# Side-chain chemistry at the interface of a minibinder and RimM

A protein surface that mixes exposed backbone, nonpolar side chains and charges of both signs poses a difficult chemical problem: a partner must cover the nonpolar groups while compensating each polar group for the water it displaces. The site considered here, on ribosome maturation factor RimM from an Acidobacteriota bacterium, is such a surface. All structures and binding outcomes below are computed predictions, not measurements.

Target sequence: MAAEPLPRFSRSAIRHLPFMRIAVGIIRKAHGVRGEASVEPWTDSAERFAELEEVTLVSPDESSTRNMRIESTREHLGRALVKFAGIDRPEDVQTLQGWTVEIPEEEARELEEGEYFLHDLVGLTLFDANGNERGVVKDVIEGSGGLLLQVQRTDGKTFELPFAAELCTEIDLHKKRMTVTLPEGLDDLDAVE

Starting minibinder, 63 residues: MRLVDATVYRQRSGTFLVEFESGRVIEVSRRLLREMLPDPRLLGEVIENPPDTPVPVRVRDPR

Computed backbone of the complex, before any changes:
Amino acid sequence: MAAEPLPRFSRSAIRHLPFMRIAVGIIRKAHGVRGEASVEPWTDSAERFAELEEVTLVSPDESSTRNMRIESTREHLGRALVKFAGIDRPEDVQTLQGWTVEIPEEEARELEEGEYFLHDLVGLTLFDANGNERGVVKDVIEGSGGLLLQVQRTDGKTFELPFAAELCTEIDLHKKRMTVTLPEGLDDLDAVE
Amino acid sequence: MRLVDATVYRQRSGTFLVEFESGRVIEVSRRLLREMLPDPRLLGEVIENPPDTPVPVRVRDPR
Repeated sequence: MAAEPLPRFSRSAIRHLPFMRIAVGIIRKAHGVRGEASVEPWTDSAERFAELEEVTLVSPDESSTRNMRIESTREHLGRALVKFAGIDRPEDVQTLQGWTVEIPEEEARELEEGEYFLHDLVGLTLFDANGNERGVVKDVIEGSGGLLLQVQRTDGKTFELPFAAELCTEIDLHKKRMTVTLPEGLDDLDAVE
Repeated sequence: MRLVDATVYRQRSGTFLVEFESGRVIEVSRRLLREMLPDPRLLGEVIENPPDTPVPVRVRDPR
């Protein structure tokens, strides 16, 4: 087997697929009289639901979906008792029996170090090694050699920057910043429009 | 109970993602994944010593 892997030598991004959701549980029955749904957590943890604010409910045959806001979640005997906004009666919950509770892939999939969701890259402000602002990522596009960041400079002009570790040296999603090393030719291209 | 083709992806937290042939994906605990697998020989390869790469399996749908 190879020695310790070196997972941080490249950049990769995972596209957010708008229709790709991950099911984390299933509605089994109504609980009580105020419209709580008893949800079986497939992760064995009702705490999985405590951080969820918006979910998609999907019918058993997948022909229907409903986007729902979660008002509250509490644990009861290994189930998550979930109160959905607008679902106020037990008979309303009964119509949802067998529906799965689903979240976007980026909320469930654990990224490896060096992997990023494309939508997290949009809106990042680029700085060079000297701290000078070089632009804001407006889009991520797929080119023939890999992913390109479409960057808009403060003067309104745009350029494309390969999403590669040697160029995109530090990414701070909390501060919404990226440190970059711009090749000399790339700056010259900005002078031409 | 029917077995369907799927692919298992491990997660650092100890849960698993199961992508069914239909494209549907679920997140499951180790315990539930064990119940979904029909063959005890797969327990060691999929659950106890999961590889870093996706593993094709046949599983029971927990719905």

In the starting model, the binder's third strand pairs with the backbone of target A23. The following loop and helix lie against target W42, T43 and D44, while the first two strands reach target I22 and A108 to E110. Each variant is made from the current lead, the best design so far, and compared with it. Residues belong to the binder unless marked as the target's.

(1) It is through R31->Y that the starting design is modified, and its predicted affinity falls. R31, in the first helix, forms a salt bridge with target D44, whereas the neutral tyrosine finds no lasting contact. Loss of the charge pair is the likely cost.

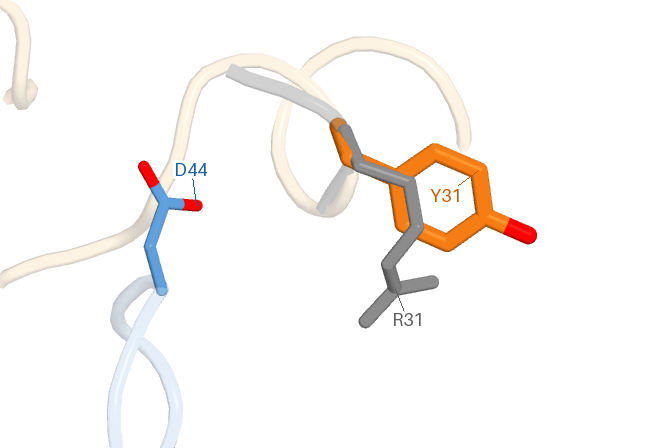
R31->Y near target D44, with the old side chain in gray, the new one in orange and the target in blue. Throughout, dashed lines are the polar contacts of just the one model drawn; a bond that most other predictions lack is treated as absent in the text.

(2) Variant S29->D behaves in the model as a compromised binder. The loop serine shares a backbone hydrogen bond with target W42, rests against target T43 and D44, and hydrogen-bonds to the latter. Aspartate keeps the first two contacts and bonds to the backbone of target D44, but no longer packs against that residue. Two neighbouring carboxylates are probably unfavorable.

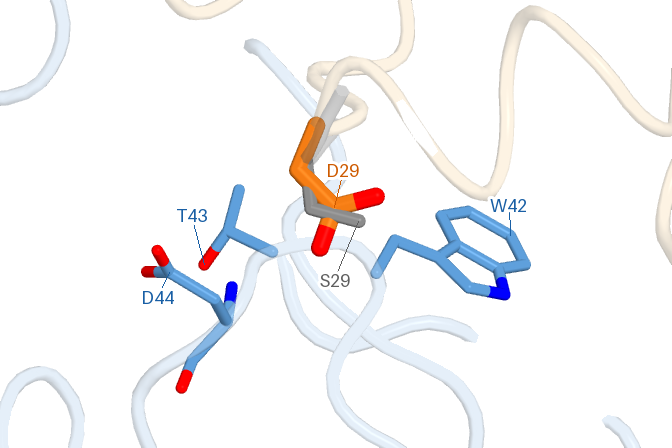
S29->D with target W42, T43 and D44.

(3) For E27->R, predicted binding deteriorates sharply relative to the current lead. E27, in the third strand, pairs with the backbone of target A23, touches target T43 and forms a salt bridge with target R48. The variant cannot be placed reliably on the target, plausibly because the substitution sets one positive charge against another.

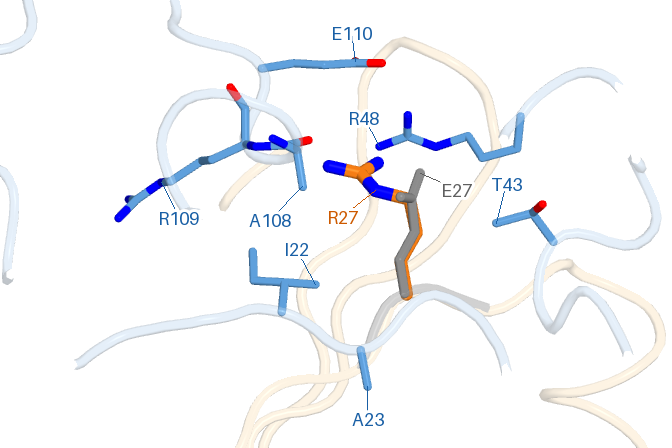
E27->R laid onto the earlier design's pose, near target A23, T43 and R48.

(4) The E27->M change is predicted to hurt binding. Methionine preserves the backbone bond to target A23 and, in a shifted pose, lies against target V24, T43 and A108. These nonpolar contacts apparently do not repay the loss of the salt bridge to target R48 and of the bonds from Q11 to the target backbone.

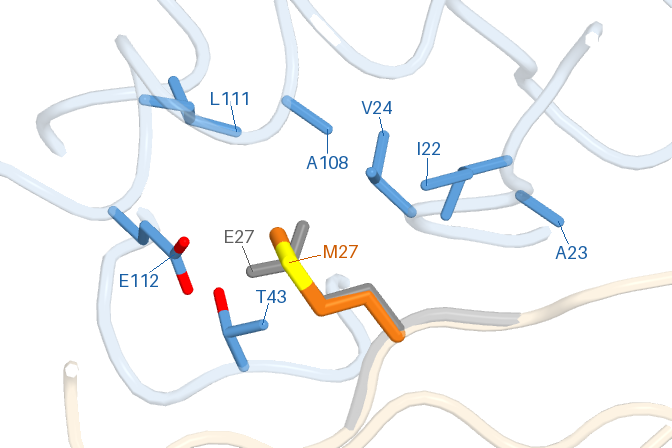
E27->M with the old binder laid onto the new pose, near target V24, T43 and A108.

(5) The modelled interaction of the S29->N variant loses strength against the current lead. Asparagine retains the hydrogen bonds to target W42 and D44 but gives up serine's close packing against the latter. Since a neutral amide also does worse, size may matter in this loop as well as charge.

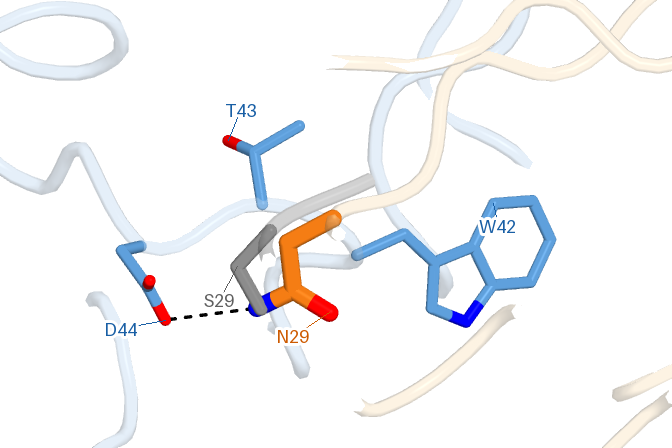
S29->N beside target W42, T43 and D44.

(6) When the binder is modified through R31->K, its predicted affinity falls. Lysine keeps the positive charge, yet only grazes target D44, with which arginine forms a salt bridge. The longer reach and multiple hydrogen-bond donors of arginine may be what secures this pairing.

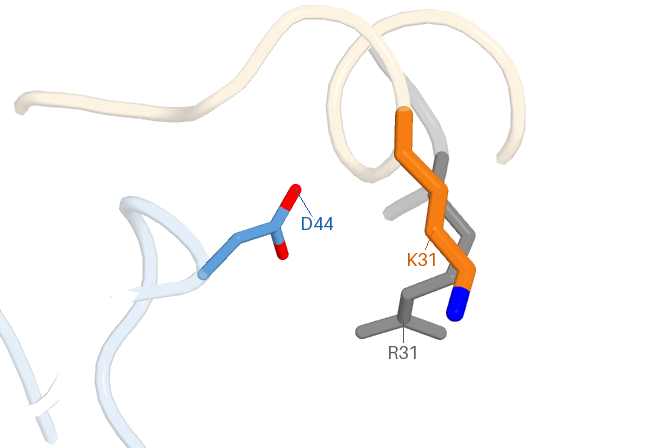
R31->K beside target D44.

(7) Variant V25->R behaves in the model as a severely compromised binder. V25, in the third strand, lies against target I22 and pairs with the backbone of target A23. Arginine keeps the backbone bond but exchanges the nonpolar contact for a salt bridge with target E105. The new charge pair appears to be a poor substitute for a compact side chain that favors strand geometry.

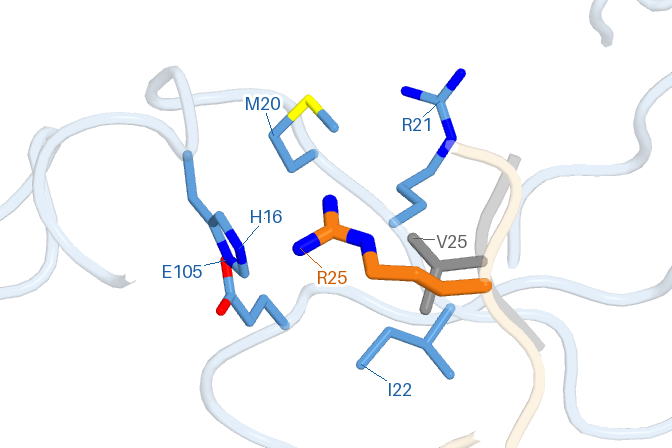
V25->R among target R21, I22 and E105.

(8) With L17->R, computed binding deteriorates relative to the current lead. The second-strand leucine rests against target I22 and R109. Arginine still touches target I22 and gains a salt bridge with target E105, but it brings a positive charge close to target R109, and Q11 loses its bonds to the target backbone. These costs seem to outweigh the new attraction.

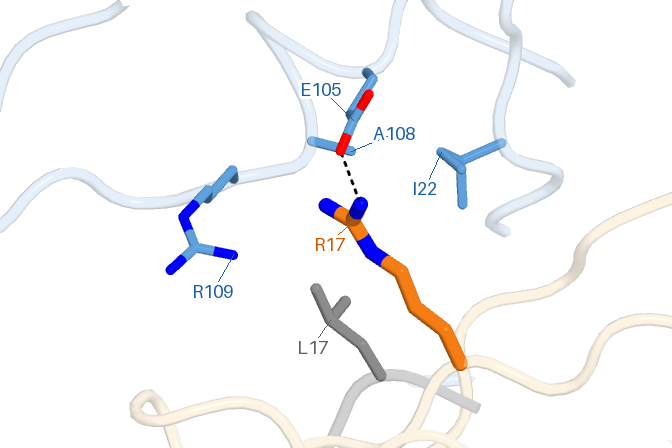
L17->R with target I22, E105, A108 and R109.

(9) The E27->W change is about neutral for predicted binding, and is not carried forward. The salt bridge to target R48 disappears and the binder shifts, with the indole spread across target V24, T43, A108, L111 and E112. R12 also gains a salt bridge with target D120. Broad packing and rearranged polar contacts may together offset what is lost.

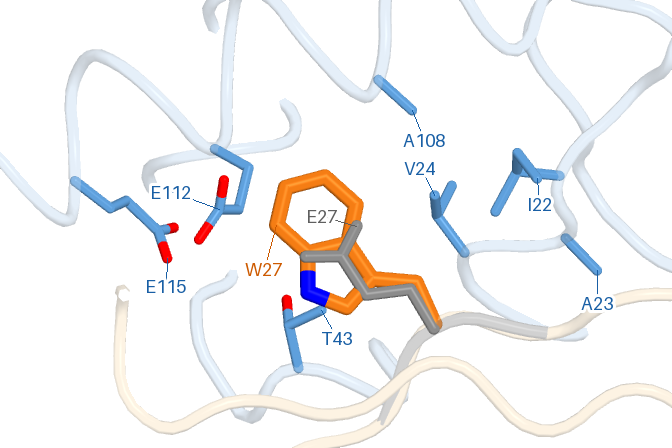
E27->W with the old binder laid onto the new pose, near target V24, T43, A108 and E112.

(10) The interaction made by the Q11->N variant is predicted to lose strength. Q11, in the first strand, hydrogen-bonds to the backbone of target A108 and E110. Asparagine, one methylene shorter, keeps only the first bond and leans on target R109, while R12 and S13 lose their backbone bonds to target E110. The shorter amide may hold this target loop less well.

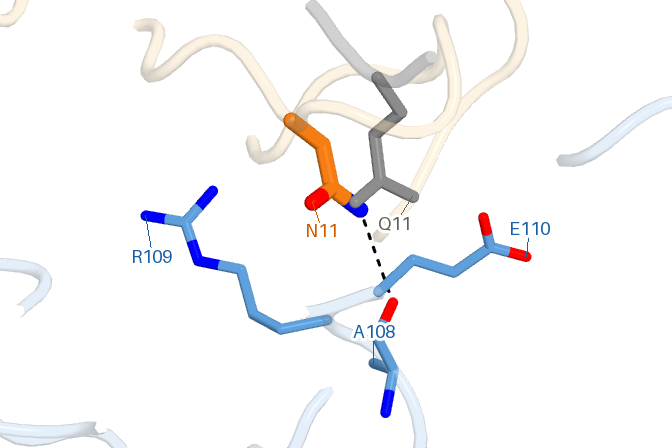
Q11->N with target A108, R109 and E110.

(11) Modified through L17->Q, the binder falls in predicted affinity. Glutamine keeps leucine's contact with target I22 but not that with target R109, which now pairs with D52, and Q11 again loses its bonds to the target backbone. Together with the arginine variant, this suggests that position 17 is better served by a nonpolar side chain.

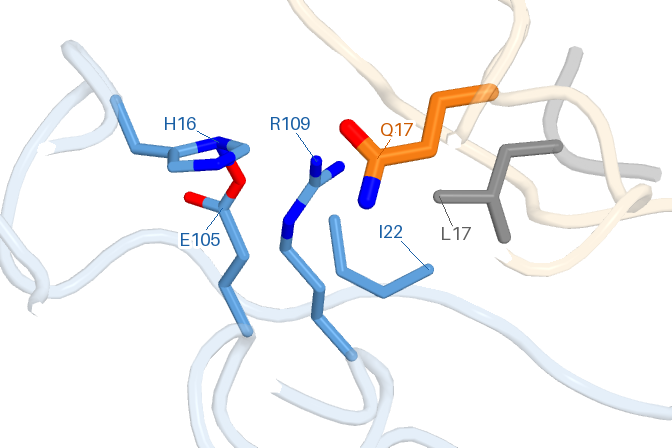
L17->Q with target H16, I22, E105 and R109.

(12) Variant R24->Q behaves in the model as an improved binder and becomes the current lead. In the third strand, arginine forms a salt bridge with target E62. Glutamine instead rests against that residue and hydrogen-bonds to target T100 and E102, while S22 bonds to target E62 and D52 pairs with target R109. This network seems to be worth more than the original charge pair. Q11 and R12 lose contacts with target E110, as in several variants predicted to be weaker, so that loss alone does not decide an outcome.

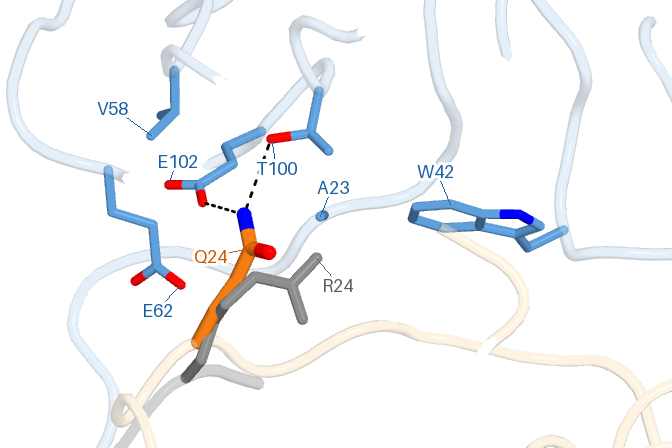
R24->Q with target E62, T100 and E102.

(13) For I26->E, predicted binding deteriorates greatly relative to the current lead, which now carries Q24. The third-strand isoleucine nestles against target A23 and W42, and with glutamate the model finds no dependable arrangement of the complex. Burying a carboxylate against this nonpolar patch would probably cost hydration with little in return.

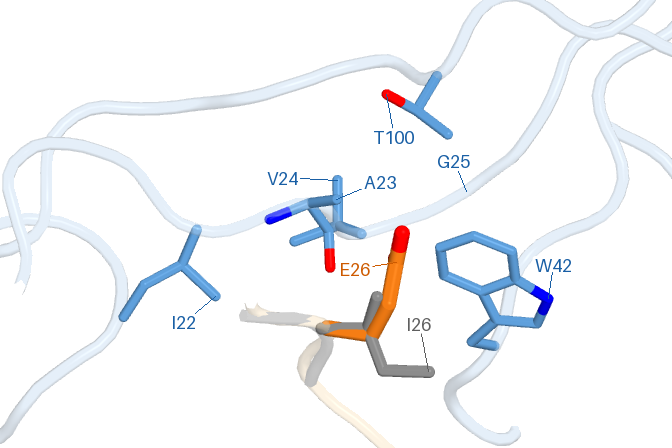
I26->E laid onto the earlier design's pose, near target A23, W42 and T100.

(14) The V25->E change is predicted to hurt binding severely. In the current lead, valine's only steady contact is its backbone bond to target A23, and the variant has no reliable placement, so the contacts explain little. As both charges fare badly here, a small, branched, nonpolar residue may be needed to support the strand pairing.

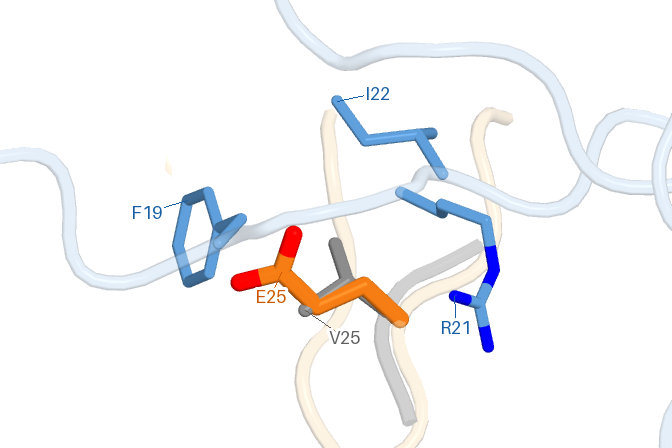
V25->E laid onto the earlier design's pose, near target F19, R21 and I22.

(15) The modelled interaction of the S29->L variant loses much of its strength against the current lead. Leucine keeps the backbone bond to target W42 and the contact with target T43, but the hydrogen bond to target D44 is lost and the binder moves. All three replacements of this serine are larger, consistent with a position that has little spare room.

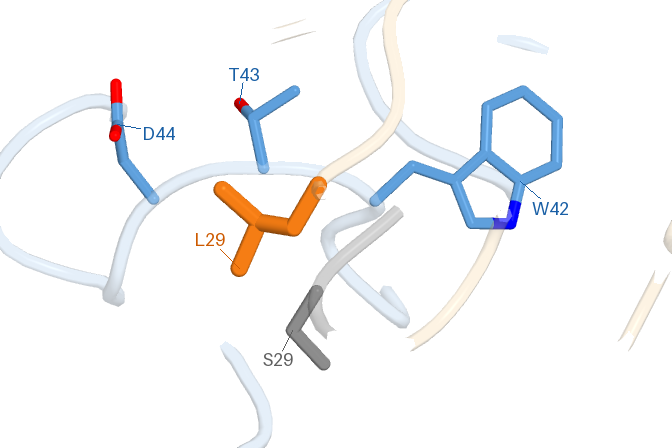
S29->L with target W42, T43 and D44.

(16) It is through E27->F that the binder is next modified, and its predicted affinity falls steeply. In a shifted pose, the ring meets target I22, T43 and E112, and the backbone bond to target A23 survives. However, the salt bridge to target R48 is lost, as is that between R31 and target D44. Phenylalanine covers less surface than tryptophan and apparently cannot compensate in the same way.

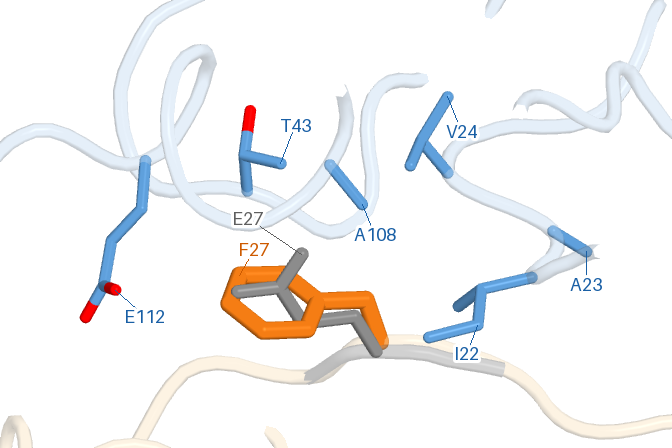
E27->F with the old binder laid onto the new pose, near target I22, T43 and E112.

(17) Variant Y9->A is predicted to be a compromised binder. Neither residue makes a persistent target contact from this first-strand position, so direct contacts do not account for the result. The pose does shift, which may mean that the tyrosine helps to orient the binder's sheet.

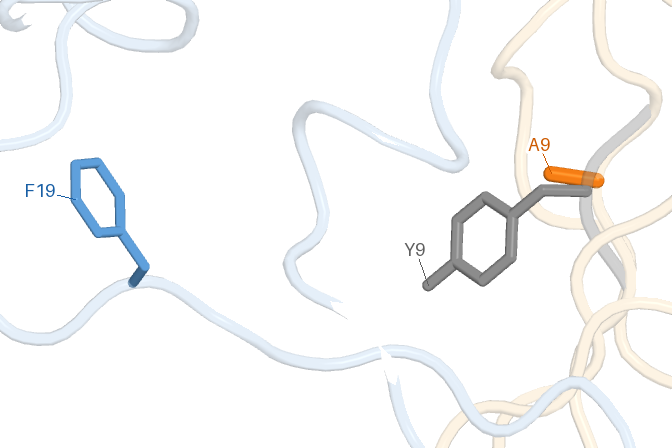
Y9->A near target F19.

(18) With E19->Q, predicted binding improves relative to the current lead, and the substitution is kept. The second-strand glutamate has no stable contact with the target, whereas glutamine settles against target F19, and V28 now meets target W42. A neutral amide is probably easier than a carboxylate to withdraw from water beside an aromatic ring.

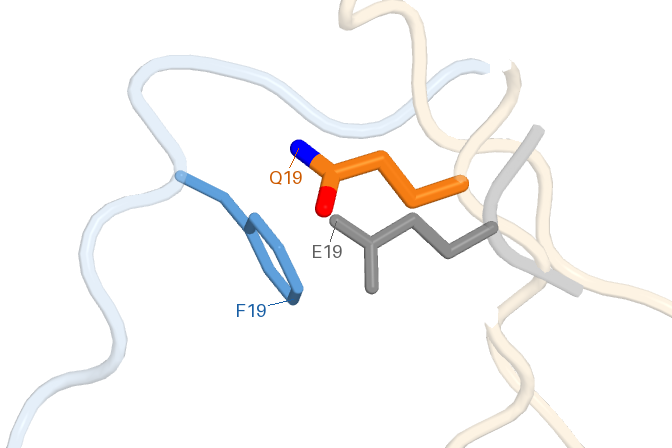
E19->Q near target F19.

The best design overall carries R24->Q + E19->Q. It is predicted to bind far better than the starting design, and its interface is modelled with confidence.

Final sequence: MRLVDATVYRQRSGTFLVQFESGQVIEVSRRLLREMLPDPRLLGEVIENPPDTPVPVRVRDPR

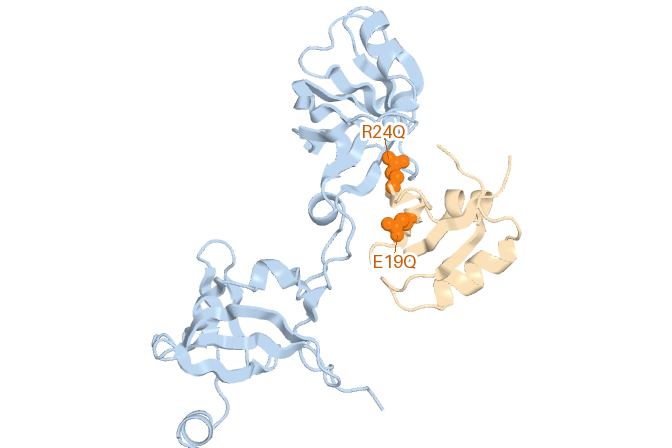
The whole final complex, with the target in pale blue, the binder in pale orange and the substituted side chains Q19 and Q24 as orange spheres.

The predictions favor a binder whose third strand pairs with the backbone of target A23, with compact nonpolar side chains at positions 25 and 26. Two nonpolar patches flank this pairing. In the final model, I26, V28 and L32 gather around target W42, while Y9, L17, Q19 and V25 cover target F19, with L17 also reaching target I22.

Among the polar positions, the predictions favor glutamate at 27 facing target R48, arginine at 31 facing target D44, and a small serine at 29. Tryptophan is the only replacement tried at 27 that holds level, and it does so in a different pose. Glutamine is preferred to the original charged residues at 19 and 24, and to the shorter asparagine at 11. The changes to avoid, on these predictions, are a charge at 25 or an acid at 26, arginine, methionine or phenylalanine at 27, added bulk at 29, lysine or tyrosine at 31, a polar residue at 17, and removal of the ring at 9.